# Mutating a nanobody against a Methylobacterium cupin

The target was a cupin type-2 domain-containing protein from *Methylobacterium*, or possibly one domain of it. The site combined its N-terminal segment, hydrophobic side chains on several strands, and an acidic stretch.

Target sequence: MSGVIDVPGFRGTVIGTVGTMTIVRGTLHGELAAHVAETDELVVVLSGAIVVQVDGSCKNLQPGDCSVIPKGTEHRVSAADPSLVVIVAR

Starting nanobody (VHH, 119 residues): EVQLVESGGGLVQPGGSLRLSCAASGFTFSKYYMSWVRQAPGKGLEWVSYISKDGSTTNYADSVKGRFTISRDNSKNTLYLQMNSLRAEDTASYYCARGGMWEAFSGVWGQGTLVTVSS

Backbone model:
Amino acid sequence: MSGVIDVPGFRGTVIGTVGTMTIVRGTLHGELAAHVAETDELVVVLSGAIVVQVDGSCKNLQPGDCSVIPKGTEHRVSAADPSLVVIVAR
Amino acid sequence: EVQLVESGGGLVQPGGSLRLSCAASGFTFSKYYMSWVRQAPGKGLEWVSYISKDGSTTNYADSVKGRFTISRDNSKNTLYLQMNSLRAEDTASYYCARGGMWEAFSGVWGQGTLVTVSS
């Protein structure tokens, strides 16, 4: 199933599903507002650079880096410059 | 059996308002984020909005922000979408989906309710 997610700070396309996992490819071009991870999430950086913020701690991700955000974790992600990412969630 | 049943769609003029409802059954409604997703004729799916389990957190697609309001009543197992200032581009089938922004696309959906915005 494919679709568009276009919210403040992020524009992406659901490019498909693998089993119960939704795969989204998109551009982070600002701050995606904080939310609680409903399922485990994987963020993969393809280009640019992003910051993943959890409980005030920040993790900088460069192209090729990824981060697992466990279910139940409140987090926010941001990019100073438009950055291409893949999001995997279940 | 998990079921989501949307209602409240119809024909409305530009600038008008509609309120959509979604009746949920077969699961513990208050334990899930809920979303609205829409599909315009001949187009792909577009995520519209989500609401957290207790309703304290909401988010909206840029195309509807400021015009649409998502809400829920956990005592009635019902999700709502208040749509104001409707535009022709809001014409779509609207689906209630279990899950938030990402999870809705692999979640349980209703059969949809058609909203047509036309003069």
């Amino acid at each position: 199933m494919s679709g568009v997610i276009d919210v403040p700070g992020f524009r992406g396309t659901v490019i498909g599903t693998v089993g119960t996992m939704t795969i989204v490819r998109g551009t982070l071009h600002g701050e995606l507002a904080a939310h609680v991870a409903e399922t485990d999430e994987l963020v993969v950086v393809l280009s640019g650079a992003i910051v993943v913020q959890v409980d005030g701690s920040c993790k900088n991700l460069q192209p090729g880096d990824c981060s697992v955000i466990p279910k139940g974790t409140e987090h926010r992600v941001s990019a100073a410059d438009p950055s291409l990412v893949v999001i995997v969630a279940r | 059996e998990v079921q989501l049943v949307e209602s409240g769609g119809g024909l409305v003029q530009p600038g008008g308002s509609l309120r959509l409802s979604c009746a949920a059954s077969g699961f513990t409604f208050s334990k899930y984020y809920m979303s609205w997703v829409r599909q315009a004729p001949g187009k792909g799916l577009e995520w519209v909005s989500y609401i957290s389990k207790d309703g304290s957190t909401t988010n909206y697609a840029d195309s509807v922000k400021g015009r649409f309001t998502i809400s829920r009543d956990n005592s009635k197992n019902t999700l709502y979408l208040q749509m104001n200032s409707l535009r022709a581009e809001d014409t779509a089938s609207y689906y209630c989906a279990r899950g938030g922004m990402w999870e809705a696309f692999s979640g349980v959906w209703g059969q949809g309710t058609l909203v047509t915005v036309s003069s």

All structures and binding changes here were computed from predicted interfaces, and none was measured. Residues are numbered sequentially along each chain, not by an antibody scheme.

At the start, the nanobody's CDR3 loop reached into the hydrophobic patch, while framework residues Leu45 and Trp47 hydrogen-bonded to the target's N-terminal backbone. Each trial mutated the working design, meaning the best nanobody so far, and was compared with it.

## 1. Tyr50→Asn

Predicted binding by the Tyr50→Asn variant trailed that of the starting design. In CDR2, tyrosine had only grazed the target's His35, and the smaller asparagine found no lasting partner. Contacts shifted elsewhere too, leaving no clear cause.

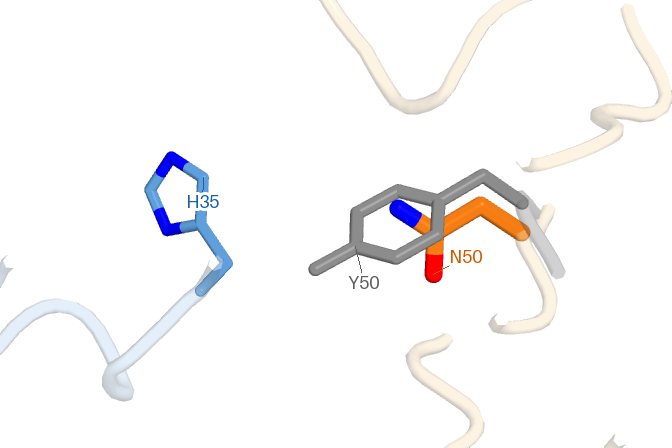
Tyr50→Asn beside the target's His35, with the old side chain gray, the new one orange and target residues blue. Throughout, dashed lines are the polar contacts of just the one model drawn; the text follows the consensus of the predictions, so the two can differ.

## 2. Tyr33→His + Glu103→Thr

There was reason to expect weaker binding from Tyr33→His + Glu103→Thr. CDR1's His33 still lay against the target's Glu38 but lost tyrosine's backbone hydrogen bond. In CDR3, threonine removed a negative charge near the target's Glu38 and Glu41, and traded a hydrogen bond to Thr39 for one to Glu38. The nanobody's Trp102 and Ser106 also lost hydrogen bonds, so the losses may have outweighed any charge relief.

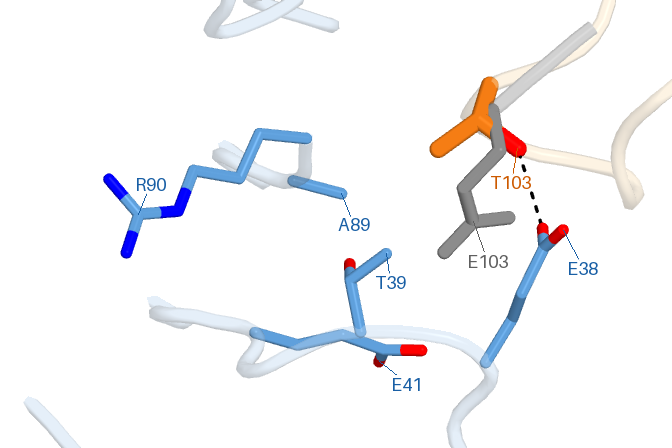
Glu103→Thr among the target's Glu38, Thr39, Glu41, Ala89 and Arg90.

## 3. Met101→Tyr + Glu103→Ala

The modelled grip of the Met101→Tyr + Glu103→Ala variant loosened sharply. CDR3's flexible Met101 had nestled against the target's Ile5, Val7 and Leu32. A rigid ring may have fitted poorly, but with no reliable complex predicted, neither mutation could be singled out.

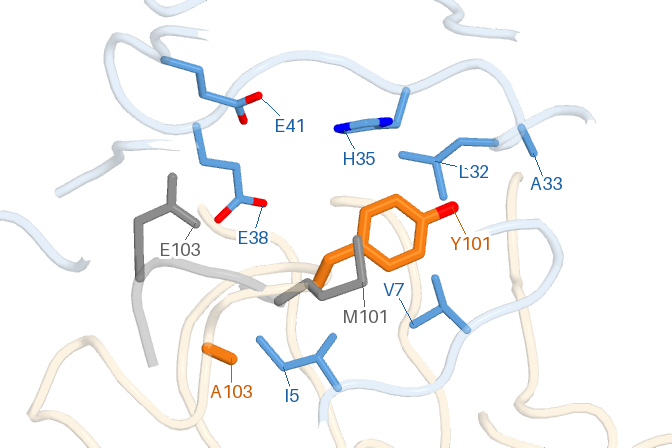
Met101→Tyr + Glu103→Ala near the target's Ile5, Val7, Leu32, Glu38 and Glu41.

## 4. Gly99→Ser + Glu103→Pro

Computed binding with Gly99→Ser + Glu103→Pro fell far below that of the working design. Gly99 had merely brushed the target's Glu38, and the variant's placement was uncertain. Removing glycine and adding proline both restrict a backbone, which could have distorted CDR3.

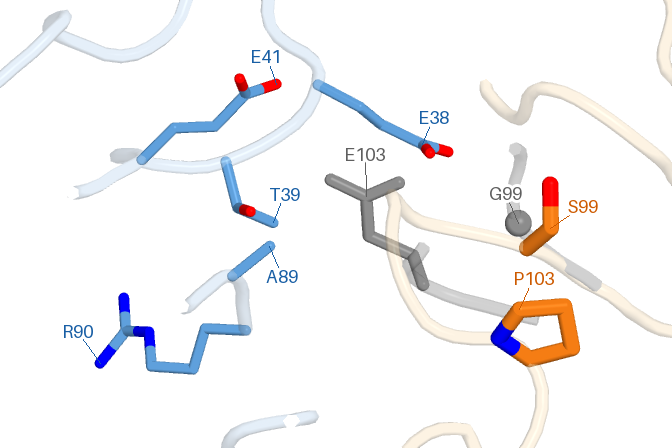
Gly99→Ser + Glu103→Pro laid onto the earlier pose, near the target's Glu38, Thr39 and Glu41.

## 5. Trp102→Lys + Phe105→Glu

Trp102→Lys + Phe105→Glu was expected to make binding much weaker. Tryptophan had contacted the target's Ile5, Phe10, Val24, Leu32, Ile87 and Ala89, while phenylalanine covered Met1, Gly3, Ile5 and Val14. No convincing complex emerged, plausibly because burying charges against such greasy surfaces is costly.

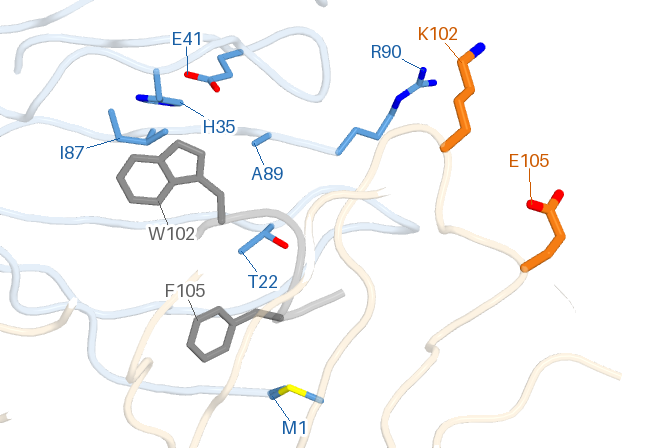
Trp102→Lys + Phe105→Glu overlaid on the earlier pose, with the target's Met1, Thr22, Ile87 and Ala89.

## 6. Tyr33→Val

With Tyr33→Val, the predicted hold on the target slackened. Valine still touched the target's Glu38, but the backbone hydrogen bonds to that residue from nanobody positions 33 and 100 disappeared. Like histidine earlier, it apparently supported this arrangement less well than tyrosine.

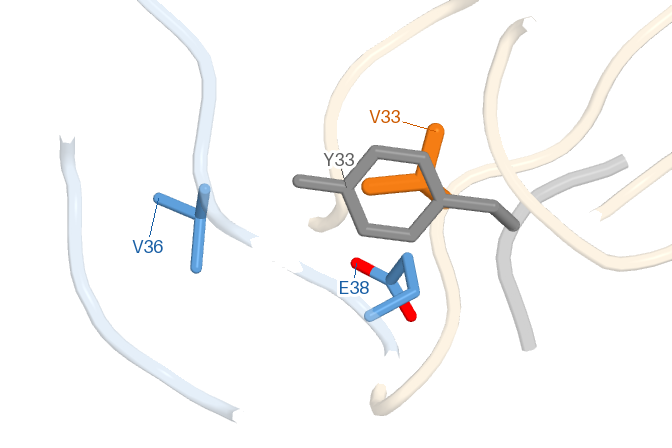
Tyr33→Val beside the target's Val36 and Glu38.

## 7. Tyr50→Phe + Trp102→Phe

The Tyr50→Phe + Trp102→Phe variant lagged behind the working design in modelled binding. Phe50 made no consistent contact. Phe102 kept much of tryptophan's packing but no longer reached the target's Phe10 or Leu32. An underfilled patch was a plausible cause, though the mutations came together.

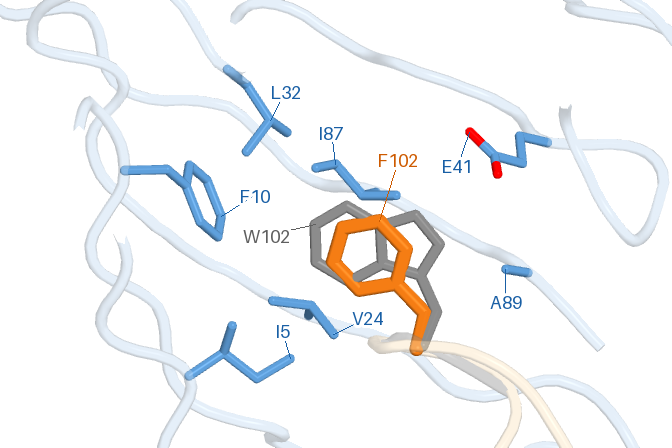
Trp102→Phe amid the target's Ile5, Phe10, Val24, Leu32, Ile87 and Ala89.

## 8. Met101→Arg

The prediction for Met101→Arg was weaker binding. Arginine gave up methionine's contacts with the target's Ile5 and Val7, kept Leu32, and gained His35 and a salt bridge to Glu41. The nanobody's Tyr33 and Asp62 lost backbone hydrogen bonds, and the new charge pair apparently did not repay these losses.

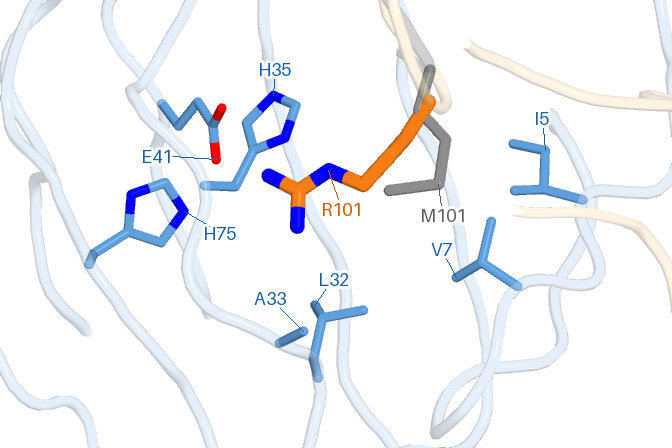
Met101→Arg with the target's Ile5, Val7, Leu32, His35 and Glu41.

## 9. Met101→Arg + Glu103→Ser

The computed grip of the Met101→Arg + Glu103→Ser variant tightened, making it the working design. The nanobody shifted position: Arg101 lay against the target's His35 and made a backbone hydrogen bond to Glu38, while Ser103 just skimmed Thr22 and Arg90. The nanobody's Leu45 gained a backbone bond to the target's Asp6, and its Tyr50 settled against His35.

Since arginine alone had fared worse, serine made the difference in this background, perhaps by removing repulsion from the target's Glu38 and Glu41. Serine was never tested alone.

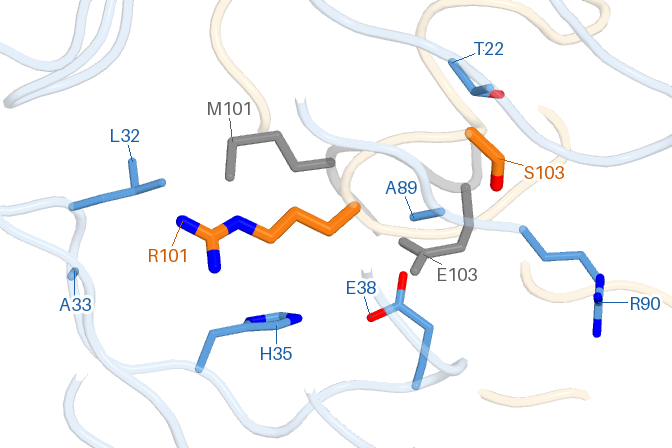
Met101→Arg + Glu103→Ser near the target's Thr22, His35, Glu38 and Arg90.

## 10. Arg101→Ser + Trp102→Tyr

Predicted binding by the Arg101→Ser + Trp102→Tyr variant trailed the new working design's by a wide margin, with no dependable pose. Serine lacked arginine's reach toward the target's His35, and tyrosine offered a smaller, more polar ring to the hydrophobic patch. Either could have mattered.

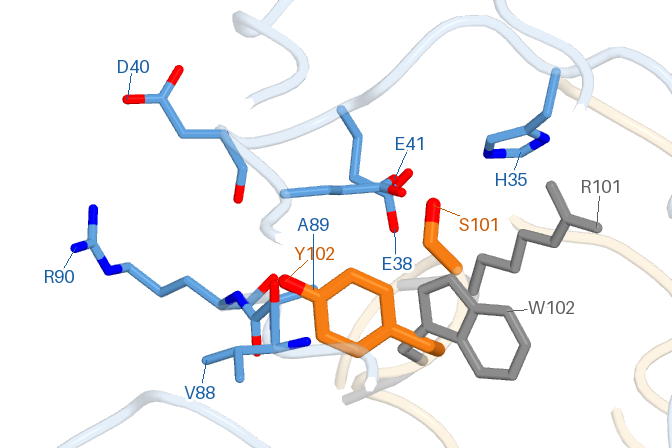
Arg101→Ser + Trp102→Tyr placed on the earlier pose, near the target's His35, Glu38, Glu41 and Ala89.

## 11. Tyr50→Arg + Ser103→Leu

There was reason to expect far weaker binding from Tyr50→Arg + Ser103→Leu. Tyr50 had by now been resting on the target's His35 and Glu38 and hydrogen-bonding to Val36's backbone. Arginine may have disturbed that fit, or leucine may have crowded the target's Thr22 and Arg90, but the prediction was too uncertain to say.

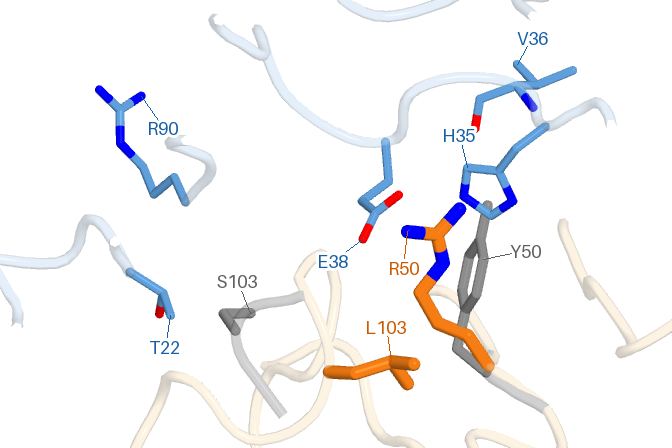
Tyr50→Arg + Ser103→Leu superimposed on the earlier pose, with the target's Thr22, His35, Val36, Glu38 and Arg90.

## 12. Phe105→Tyr

Phe105→Tyr tightened the modelled grip and was carried forward. Both rings leaned on the target's Ile5, and the added hydroxyl found no target partner. The nanobody's Ser103 gained a hydrogen bond to the backbone of the target's Arg90, suggesting an indirect benefit through CDR3's shape.

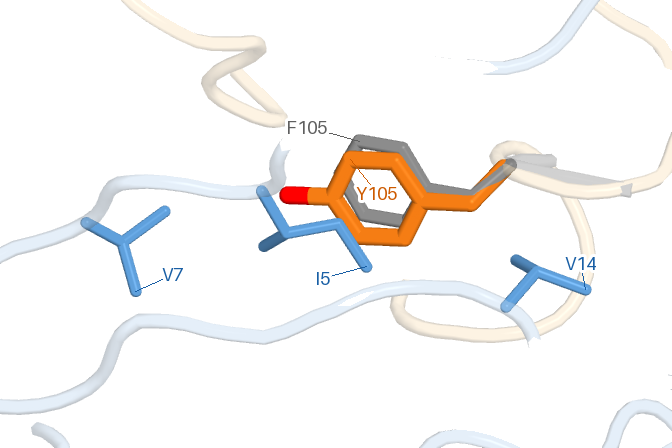
Phe105→Tyr beside the target's Ile5, Val7 and Val14.

## 13. Tyr50→Phe

Computed binding by the Tyr50→Phe variant surpassed that of the working design, which it replaced. The ring stayed against the target's Glu38 but gave up His35 and the hydrogen bond to Val36. Meanwhile, the nanobody's Asn59 gained a hydrogen bond to Glu38, and its Tyr33 moved from Glu38 to Thr39. Dropping the hydroxyl may have let these neighbors settle better. Trial 7 had tested this mutation with a different partner and pose, so its result did not carry over.

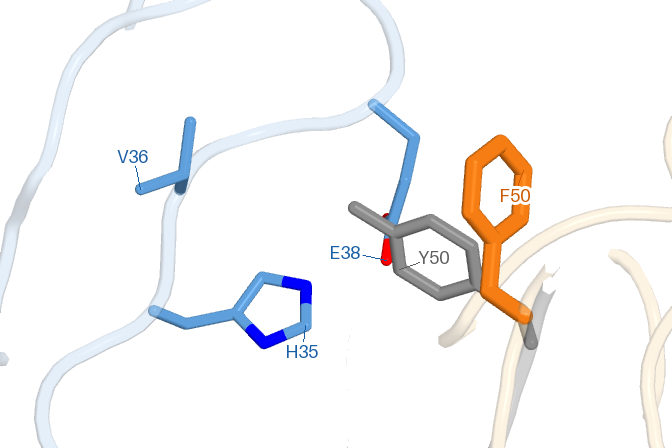
Tyr50→Phe next to the target's His35, Val36 and Glu38.

## 14. Arg101→Tyr + Ser103→Pro

Arg101→Tyr + Ser103→Pro was predicted to weaken binding greatly, leaving no trustworthy complex. In the working design, Arg101 touched the target's His35, formed a salt bridge with Glu41 and hydrogen-bonded to His75. Tyrosine removed the charge, while proline removed the serine that bonded to the target's Arg90.

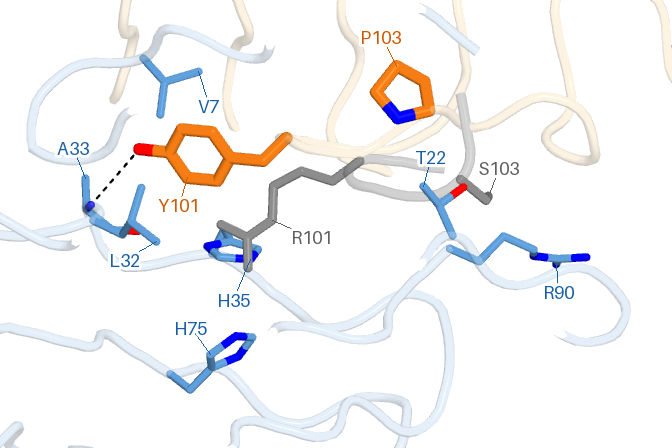
Arg101→Tyr + Ser103→Pro near the target's Thr22, His35, His75 and Arg90.

## 15. Tyr33→Asp + Arg101→Thr

The expected grip of the Tyr33→Asp + Arg101→Thr variant loosened drastically, and its pose was unresolved. Aspartate replaced a ring on the target's Thr39 with a negative charge beside an acidic stretch. Threonine could not supply the salt bridge to the target's Glu41. Both probably hurt.

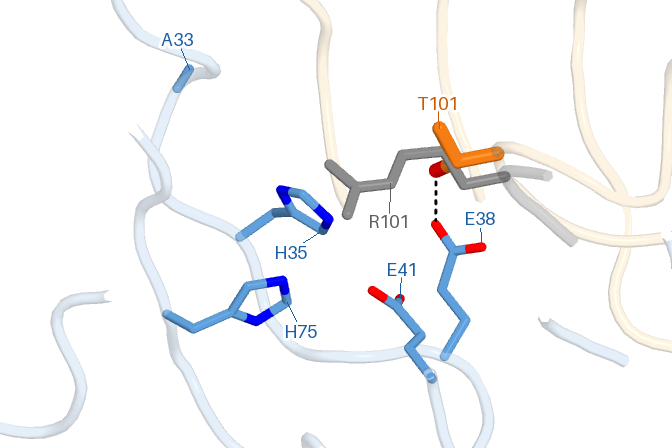
Arg101→Thr among the target's His35, Glu38, Glu41 and His75.

## 16. Arg101→Leu

Modelled binding with Arg101→Leu fell well short of the working design's, with no credible placement. Although hydrophobic methionine had served here at the start, leucine could replace neither the salt bridge to the target's Glu41 nor the hydrogen bond to His75. This lone mutation suggested that the design now relied on arginine.

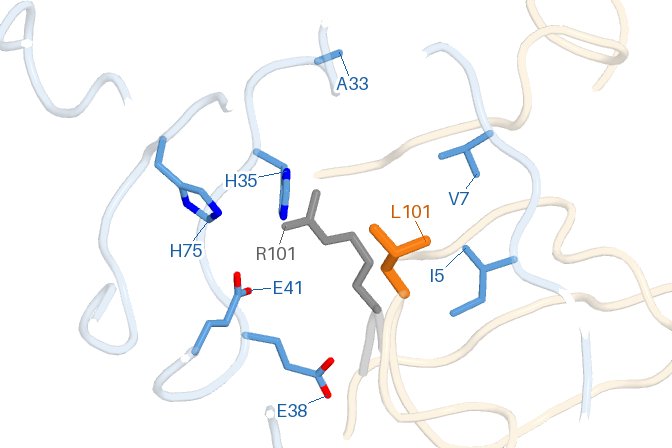
Arg101→Leu with the target's Ile5, Val7, His35, Glu41 and His75.

## 17. Asn59→Trp + Arg101→Ser

Much weaker binding was expected from Asn59→Trp + Arg101→Ser, which gave no reliable pose. CDR2's Asn59 had touched the target's His35 and hydrogen-bonded to Val36's backbone and Glu38. Bulky tryptophan was unlikely to reproduce that, but arginine's simultaneous loss obscured its effect.

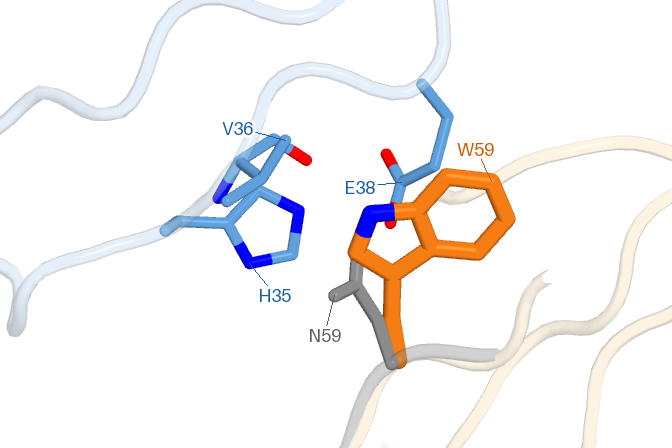
Asn59→Trp laid onto the earlier pose, beside the target's His35, Val36 and Glu38.

## 18. Arg101→Tyr

With Arg101→Tyr, the predicted grip loosened severely and the pose was again uncertain. A large but neutral ring apparently could not stand in for arginine at the target's Glu41 and His75. This mutation alone could therefore account for trial 14's result.

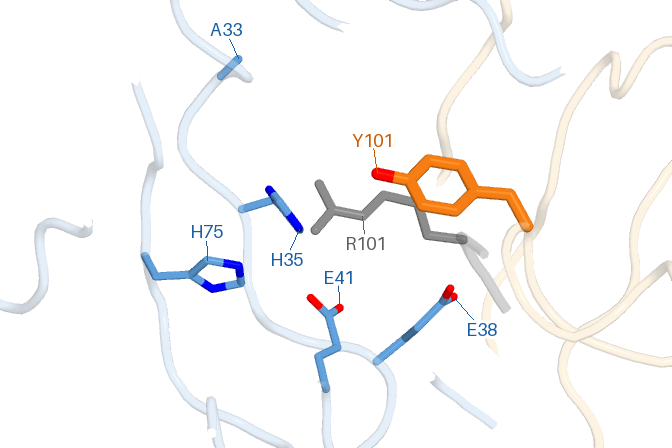
Arg101→Tyr near the target's His35, Glu38, Glu41 and His75.

## What this target wants from a binder

The best design came from trial 13 and carried Tyr50→Phe + Met101→Arg + Glu103→Ser + Phe105→Tyr. Its interface was modelled with confidence, and its predicted binding far exceeded the starting nanobody's.

Final sequence: EVQLVESGGGLVQPGGSLRLSCAASGFTFSKYYMSWVRQAPGKGLEWVSFISKDGSTTNYADSVKGRFTISRDNSKNTLYLQMNSLRAEDTASYYCARGGRWSAYSGVWGQGTLVTVSS

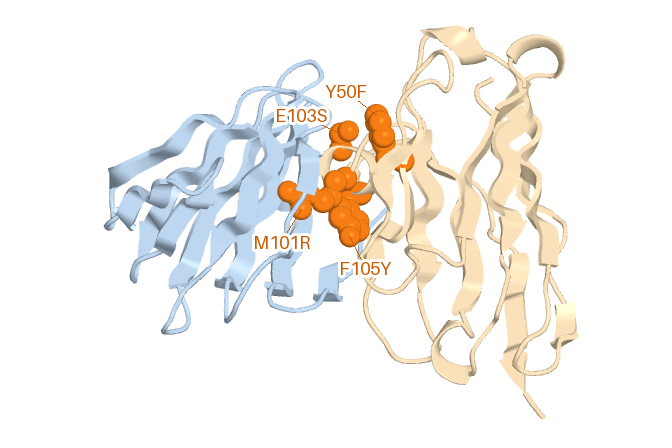
The final complex, with the target pale blue, the nanobody pale orange and side chains that differ from the start as orange spheres.

The predictions favored a CDR3 with a large hydrophobic ring beside a long positive side chain. Trp102 covered the target's Phe10, Val24, Leu32, Ile87 and Ala89, while Arg101 engaged His35, Glu41 and His75. Arginine came out ahead only together with small, neutral Ser103. Tyrosine suited nanobody position 105, against the target's Ile5.

Outside CDR3, the models favored aromatic Phe50 and Tyr33 against the target's Glu38 and Thr39. Asn59 added hydrogen bonds to that stretch, and framework Leu45 paired with the backbone of the target's Val4 and Asp6.

The predictions argued against replacing Arg101 once established, shrinking Tyr33, or keeping an acid at 103 beside the arginine. Smaller or charged residues at 102 and proline at 103 also looked unfavorable, though these were tested only alongside other mutations.